Scientist: This site poses a mixed problem. Leucines, a phenylalanine and a tryptophan offer greasy surface, but lysines and arginines sit among them, so a binder must bury oil without stranding charge. The target is Group-specific protein from Bacillus, possibly just one domain of it. The binder is a nanobody.

Target sequence: MIRLMFDNIQVAHQEGAIKNCSLVLEKDVNDFFIPKDLFRNGSTKISKKDLLEWIGCRIFPEHRVDCDKLLKQLDLNKYDPLEIAKKTKVCLVEDAWWLTFSEKDNFRNDTLRGKLGFEEWSNKL
Starting binder sequence: QVKLQESGGGLVQPGGSLRLSCASSVPISRFVVLGWYRQAPGKQRELVAGILGDDDIDYADSVKGRFTISRDDAKNTVFLQMNSLTTEDTAVYYCNAKSANGLIVDEYWGQGTQVTVSS

Modelled complex:
Amino acid sequence: MIRLMFDNIQVAHQEGAIKNCSLVLEKDVNDFFIPKDLFRNGSTKISKKDLLEWIGCRIFPEHRVDCDKLLKQLDLNKYDPLEIAKKTKVCLVEDAWWLTFSEKDNFRNDTLRGKLGFEEWSNKL
Amino acid sequence: QVKLQESGGGLVQPGGSLRLSCASSVPISRFVVLGWYRQAPGKQRELVAGILGDDDIDYADSVKGRFTISRDDAKNTVFLQMNSLTTEDTAVYYCNAKSANGLIVDEYWGQGTQVTVSS
Repeated sequence: MIRLMFDNIQVAHQEGAIKNCSLVLEKDVNDFFIPKDLFRNGSTKISKKDLLEWIGCRIFPEHRVDCDKLLKQLDLNKYDPLEIAKKTKVCLVEDAWWLTFSEKDNFRNDTLRGKLGFEEWSNKL
Repeated sequence: QVKLQESGGGLVQPGGSLRLSCASSVPISRFVVLGWYRQAPGKQRELVAGILGDDDIDYADSVKGRFTISRDDAKNTVFLQMNSLTTEDTAVYYCNAKSANGLIVDEYWGQGTQVTVSS
């Protein structure tokens, strides 16, 4: 079950099966935590196509000079955007949005931003 | 081999000031995160102040306005200026640094310096 998070705050959840999944905003989520490049024009639900496009913008590109090094660090043998996303949790260094793919996923331990941040940084953004 | 060494701790009266230094054996520009933590007797270690990148600075609420973190890349040193000290600031203060190699984060700690605030 996929969830969209901002640090430890749940922003949206998966609706439907993975093949046809969409993300639906949580009720009463603070507007600050809603990624406007994903939930455009006040939308509260997005399609799988929109989600995949957003994921693609948040992973390293295949033509990056150190791509093979990054794949090795993720224990992957080929460039596969969805498998990369599952490993990185689509987290950038610049913000605290990420995707969980299981209940065991943790911002501090499983994302680059979380590993680099301070224990109290979850309250900053 | 990265080594961090704190200095500048000591005994100071309430209301006084201290300046802590953390000398790095390597250029501090290699680190993505630089920070100060402290641990008081019987308490868990807590973040005091930190720098992400060049200028994204954060402070614990209990020290805001009294403490200032800074860096001097030419001296390979991170500083913590501590003003208006109270007995509640008594702790061992630790320097912390983090670097990234692709997607792997490495973390480094100093051995700590004692700060004691007592009349």

Colleague: Number each chain straight through from its first residue. Everything here is computed: a structure prediction model, not a laboratory assay, supplies the poses and the verdicts alike. In the starting model, CDR1 and CDR2 lie over the target's L116, F118 and W121, while CDR3 runs along K69, L70, Q73 and L74. I'll call the best design so far the reference.

Scientist: Step one is V105W, near the end of CDR3. Compared with the reference, does it improve predicted binding?

Colleague: No, predicted binding declines sharply, and the reference stays as it is. V105 sits against the target's K115 and L116. With W105 the model can't settle on a pose, so any new contacts are unknown. Tryptophan is far bulkier than valine, and a likely reason is that this spot lacks room for it.

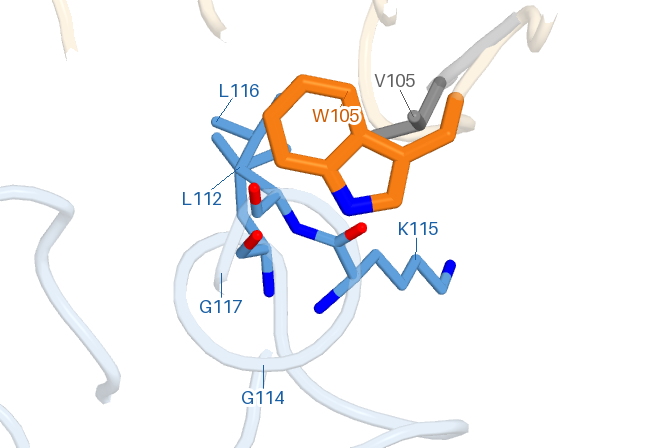
Close-up of V105W laid onto the earlier design's pose, with the old side chain in gray, the new one in orange and target residues L112, G114, K115, L116 and G117 in blue. Only one of the repeated predictions is pictured each time, with dashes for its possible hydrogen bonds; the discussion ignores those that don't recur across predictions.

Scientist: Step two pairs V32N in CDR1 with L103Q in CDR3. Does the pair impair binding?

Colleague: No, it is predicted to improve binding, so both mutations carry forward. N32 still rests on the target's L116, as V32 did. Q103 keeps L103's contacts with L70 and L74 and its backbone H-bond to Q73, and adds F60. Nearby, A100 now touches L112. Glutamine perhaps suits a spot that is only partly greasy, but the two changes can't be separated.

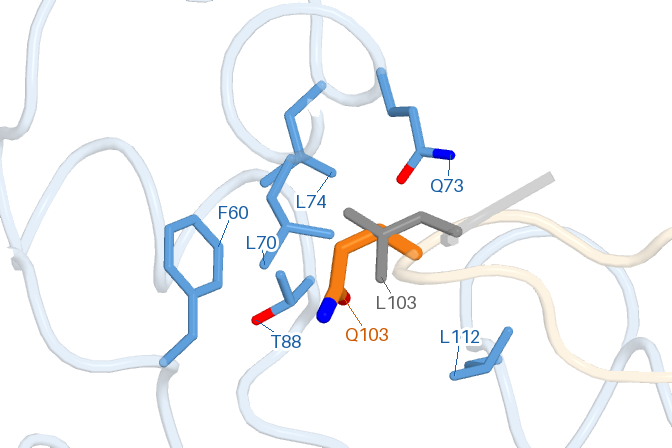
Close-up of L103Q beside target residues F60, L70, Q73, L74, T88 and L112.

Scientist: Step three is I51M in CDR2. The verdict?

Colleague: Neutral, by prediction; the reference keeps I51. That isoleucine only grazes the target's F118 and W121, and M51 only grazes W121. One greasy side chain replaces another at the margin of the contact, which probably explains why so little changes.

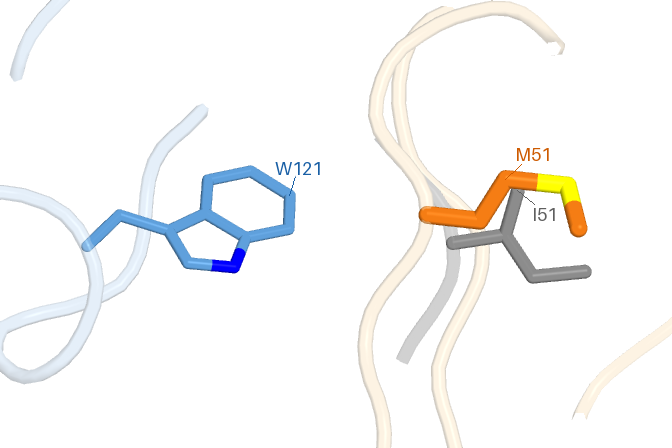
Close-up of I51M beside target residue W121.

Scientist: Step four combines I57V in CDR2 with Q103S in CDR3. Does the variant lose or gain affinity?

Colleague: It is predicted to lose affinity, and neither mutation is kept. Residue 57 has no steady contact with the target before or after. S103 keeps the backbone H-bond to Q73 and the contact with L74, but gives up F60 and L70. Serine's shorter side chain likely covers less surface, though I57V can't be excluded as a contributor.

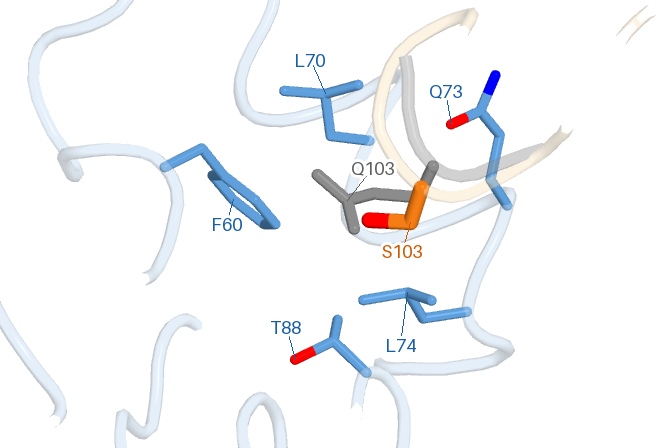
Close-up of Q103S beside target residues F60, L70, Q73, L74 and T88.

Scientist: Step five replaces two glycines: G50P in CDR2 and G102S in CDR3. Is predicted binding better than the reference's?

Colleague: No, it is much worse, and both glycines stay. They only brush the target in the reference. In the variant the whole pose shifts: S102 meets F60 and H-bonds to R64, while V33, Y37 and L47 all lose F118. Proline is rigid and serine adds bulk, so either could disturb the loops; the pair doesn't say which.

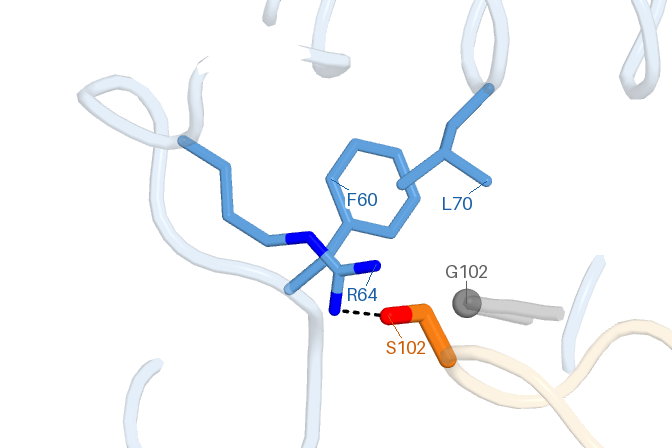
Close-up of G102S, with the old binder laid onto the new pose, beside target residues F60, R64 and L70.

Scientist: Step six is K98F, at the start of CDR3. Does it impair binding?

Colleague: Yes, binding is predicted to be badly impaired, so K98 stays. Its side chain H-bonds to the target's backbone at K115 and G117, and also lies against L116. F98 yields no pose the model trusts. Phenylalanine can't form those side-chain H-bonds, which may be the main loss.

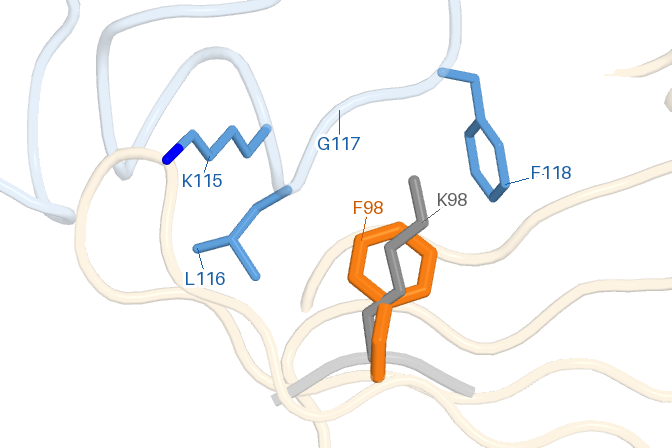
Close-up of K98F laid onto the earlier design's pose, beside target residues K115, L116, G117 and F118.

Scientist: Step seven takes I57K in CDR2 together with N101T in CDR3. The verdict?

Colleague: Detrimental, according to the model, and the reference is unchanged. K57, like I57, has no steady target contact. N101 H-bonds to the target's K69 and, through its backbone, to Q73; T101 keeps only the backbone bond. Losing the K69 bond is a plausible cause, but another positive charge near a lysine-rich surface may also count against the pair.

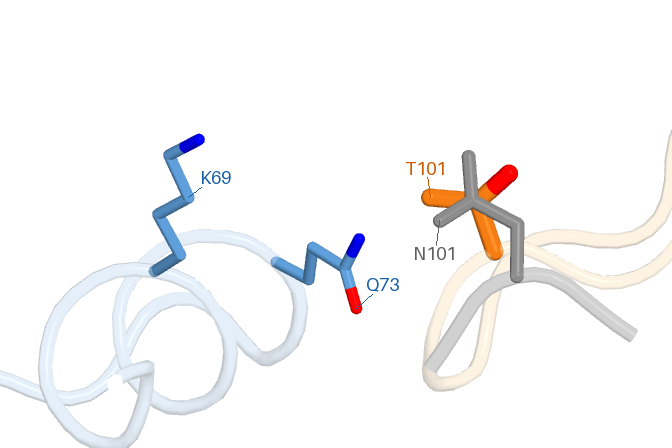
Close-up of N101T beside target residues K69 and Q73.

Scientist: Step eight is V33A in CDR1, a trim to a smaller side chain. Does it lose or gain affinity?

Colleague: It is predicted to gain affinity, and A33 joins the reference. V33 touches L116 and F118; A33 keeps only F118. Meanwhile L52 in CDR2 picks up L116 and G117. The smaller alanine may leave space for that leucine to settle closer.

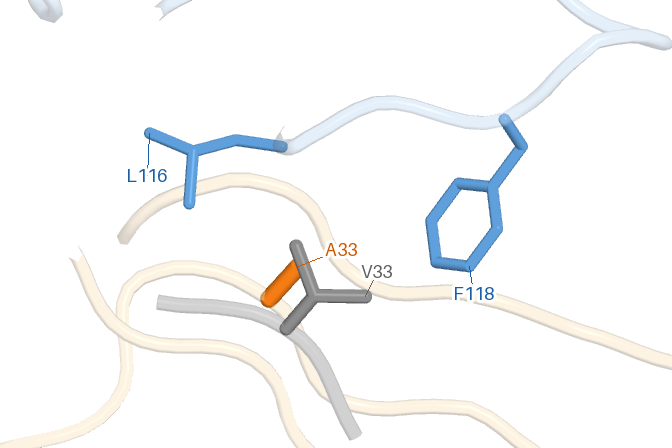
Close-up of V33A beside target residues L116 and F118.

Scientist: Step nine goes larger at that position, A33F, along with G102T in CDR3. Is predicted binding improved?

Colleague: No, it falls far below the reference, which keeps A33 and G102. A33 touches F118, and G102 only skims L70, Q73 and L112. The variant has no reliable pose, so its contacts can't be read. Both mutations add bulk at tight-looking spots, and either or both may be to blame.

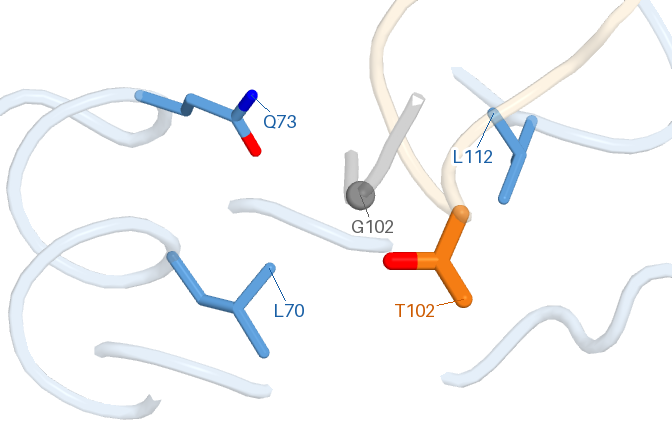
Close-up of G102T laid onto the earlier design's pose, beside target residues L70, Q73 and L112.

Scientist: Step ten is L52R in CDR2. Does that impair binding?

Colleague: Yes, the model expects weaker binding, and L52 stays. The leucine lies against the target's R113, L116, G117 and W121. R52 merely skims L116, G117 and F118, and neighboring D58 loses its salt bridge with K124. A charged side chain is a poor match for this greasy patch, especially with R113 close by.

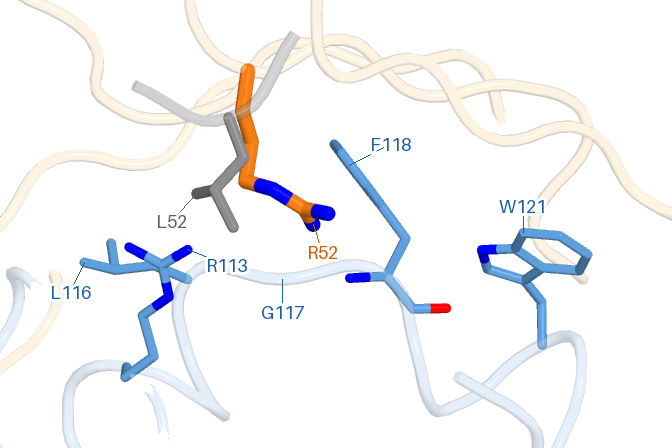
Close-up of L52R beside target residues R113, L116, G117, F118 and W121.

Scientist: Step eleven restores valine with A33V and adds D106N in CDR3. The verdict?

Colleague: Detrimental, by prediction; A33 and D106 remain. V33 regains L116 beside F118, but L52 loses both L116 and G117. That mirrors step eight in reverse and fits the idea that valine crowds the leucine. Residue 106 has no steady target contact either way, though D106N could still contribute.

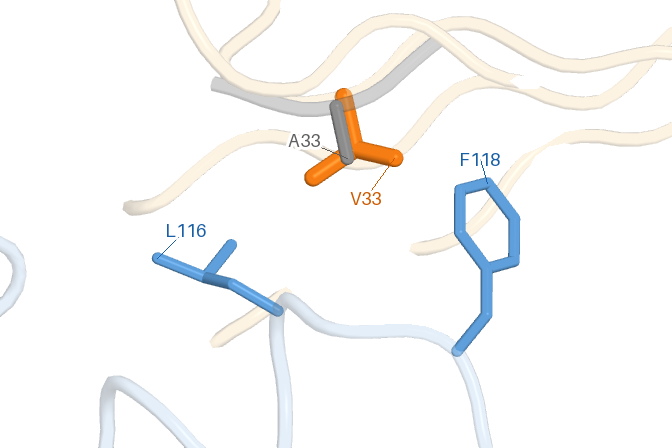
Close-up of A33V beside target residues L116 and F118.

Scientist: Step twelve is D58N in CDR2, which removes a negative charge facing a lysine. Does it lose or gain affinity?

Colleague: Neither, as far as the model can tell, and D58 is retained. D58 has an H-bond to W121, a salt bridge with K124 and contact with both. N58 keeps only the contact with W121. The salt bridge apparently contributes little here, perhaps because it is exposed to water.

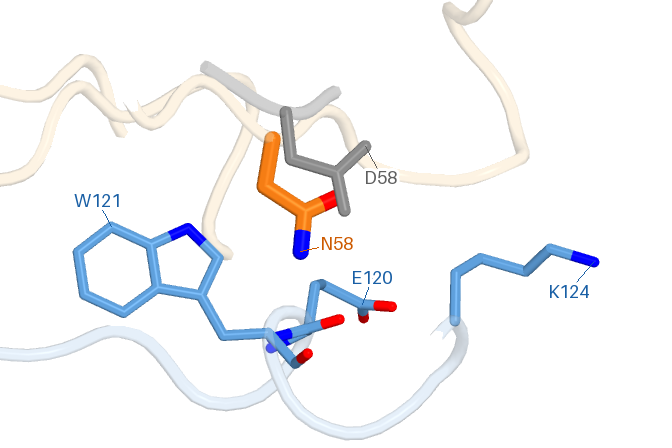
Close-up of D58N beside target residues E120, W121 and K124.

Scientist: Step thirteen changes two CDR2 neighbors, L52Y and D58E. Is binding predicted to improve?

Colleague: No, it declines, and the reference holds. Y52 touches G117 and F118 but gives up R113, L116 and W121. E58 sits near the target's E119, like charge facing like, while D56 takes over the salt bridge with K124. The pose shifts as well. That repulsion may hurt, but the two mutations can't be untangled.

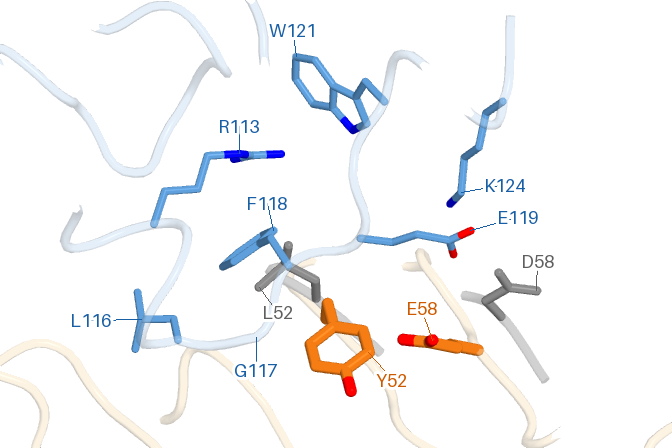
Close-up of L52Y and D58E beside target residues R113, L116, G117, F118, E119, W121 and K124.

Scientist: Step fourteen joins L52G in CDR2 with I104L in CDR3. Does the pair impair binding?

Colleague: Yes, severely, in the model's estimate, so L52 and I104 stay. I104 rests on Q73, and L52 covers its four target residues. The variant has no dependable pose. Glycine has no side chain to fill L52's place, which is a likely reason, but I104L is not cleared.

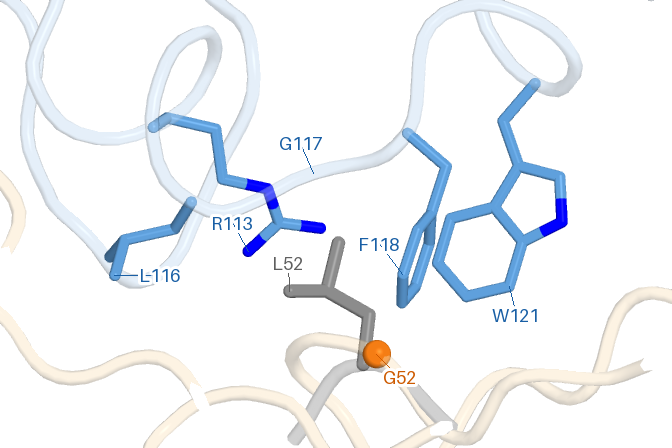
Close-up of L52G laid onto the earlier design's pose, beside target residues R113, L116, G117, F118 and W121.

Scientist: Step fifteen is G50V in CDR2 with Q103M in CDR3. The verdict?

Colleague: Detrimental, on the prediction, with neither mutation adopted. M103 keeps every contact Q103 has: F60, L70, L74 and the backbone H-bond to Q73. The visible change is in CDR2, where L52 swaps R113 and L116 for F118, and L47 loses F118. Valine's bulk at position 50 may push that loop, though M103 could also matter.

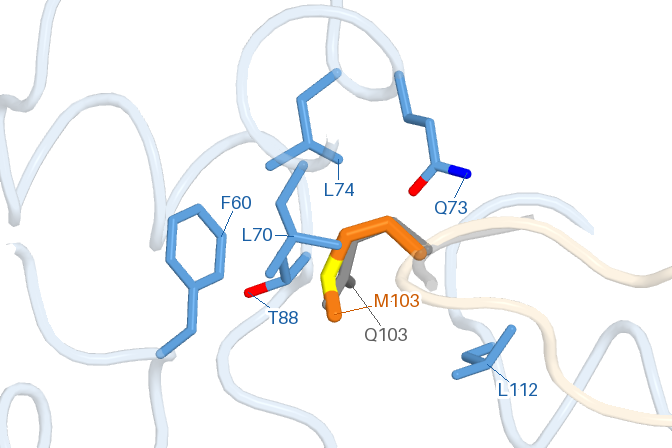
Close-up of Q103M beside target residues F60, L70, Q73, L74, T88 and L112.

Scientist: Step sixteen is L34R in CDR1 with G50L in CDR2. Does it lose or gain affinity?

Colleague: It is predicted to lose affinity, leaving the reference as it was. L34 only brushes F118, and R34 has no steady contact. L50 just grazes G117. Again L52 trades R113 and L116 for F118, and L47 lets go of F118. The extra bulk at 50 is a reasonable suspect, but the new charge at 34 is another.

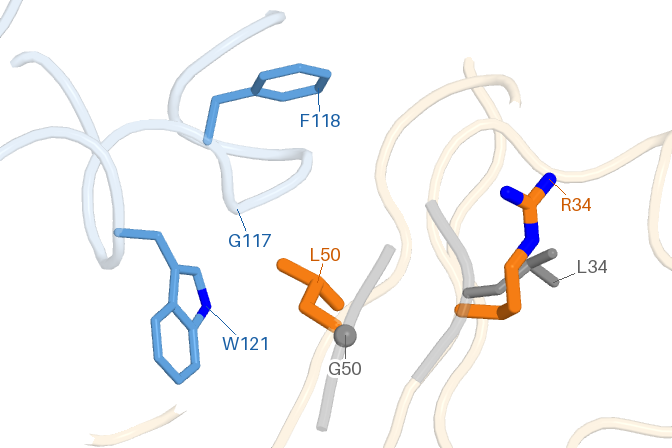
Close-up of G50L and L34R beside target residues G117, F118 and W121.

Scientist: Step seventeen is D58I in CDR2 with I104V in CDR3. Is predicted binding improved over the reference?

Colleague: Yes, it improves, and both mutations are carried forward. D58 had W121 and K124; I58 gives up the polar bonds but reaches F118, E120, W121 and K124. V104 still rests on Q73, as I104 did. Greasy isoleucine probably suits the aromatic surface better, though the gain belongs to the pair.

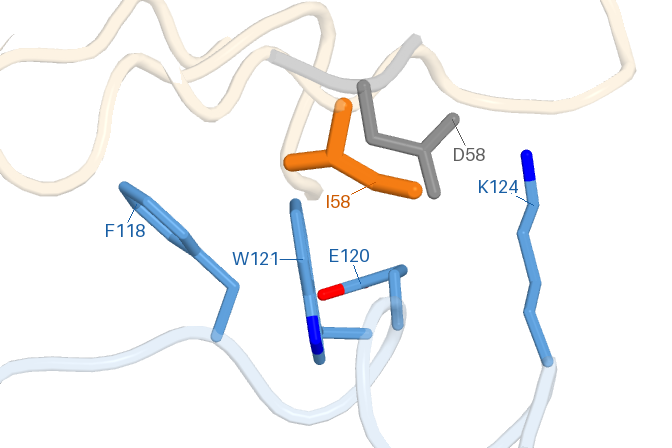
Close-up of D58I beside target residues F118, E120, W121 and K124.

Scientist: So where does the reference end up?

Colleague: This last design is the best overall. It carries V32N, V33A, D58I, L103Q and I104V, and is predicted to be far better than the start.

Final binder sequence: QVKLQESGGGLVQPGGSLRLSCASSVPISRFNALGWYRQAPGKQRELVAGILGDDDIIYADSVKGRFTISRDDAKNTVFLQMNSLTTEDTAVYYCNAKSANGQVVDEYWGQGTQVTVSS

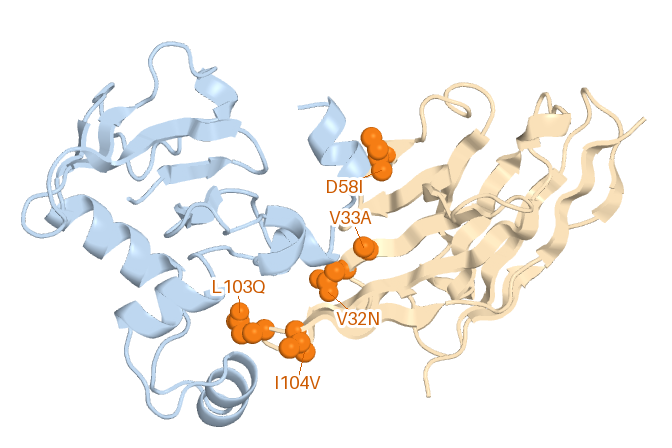
The whole final complex, with the target in pale blue, the binder in pale orange and the side chains that differ from the start as orange spheres.

Scientist: What does this target want from a binder?

Colleague: The predictions favor greasy side chains in CDR2 over L116, F118 and W121. Leucine at 52 outranks arginine on its own, and tyrosine and glycine in pairs. Position 58 tolerates losing its charge, and isoleucine there comes with a gain, shared with I104V.

Scientist: And the other loops?

Colleague: In CDR1, keep 33 small: alanine beats valine directly, and phenylalanine fails in a pair. In CDR3, keep K98 for its H-bonds to the target's backbone, N101 for K69, and compact V105 against K115 and L116. The case for N101 is weaker, since its replacement came with I57K. Glutamine is the best side chain seen at 103, but every change there had a partner.

Scientist: What should be avoided?

Colleague: Bulk at 105, and probably at glycines 50 and 102, where every replacement sits in a losing pair. Avoid positive charge at 52 too. And count contacts with caution: V33A and D58N each drop some without a predicted penalty. Whether any of these designs really binds is still unknown.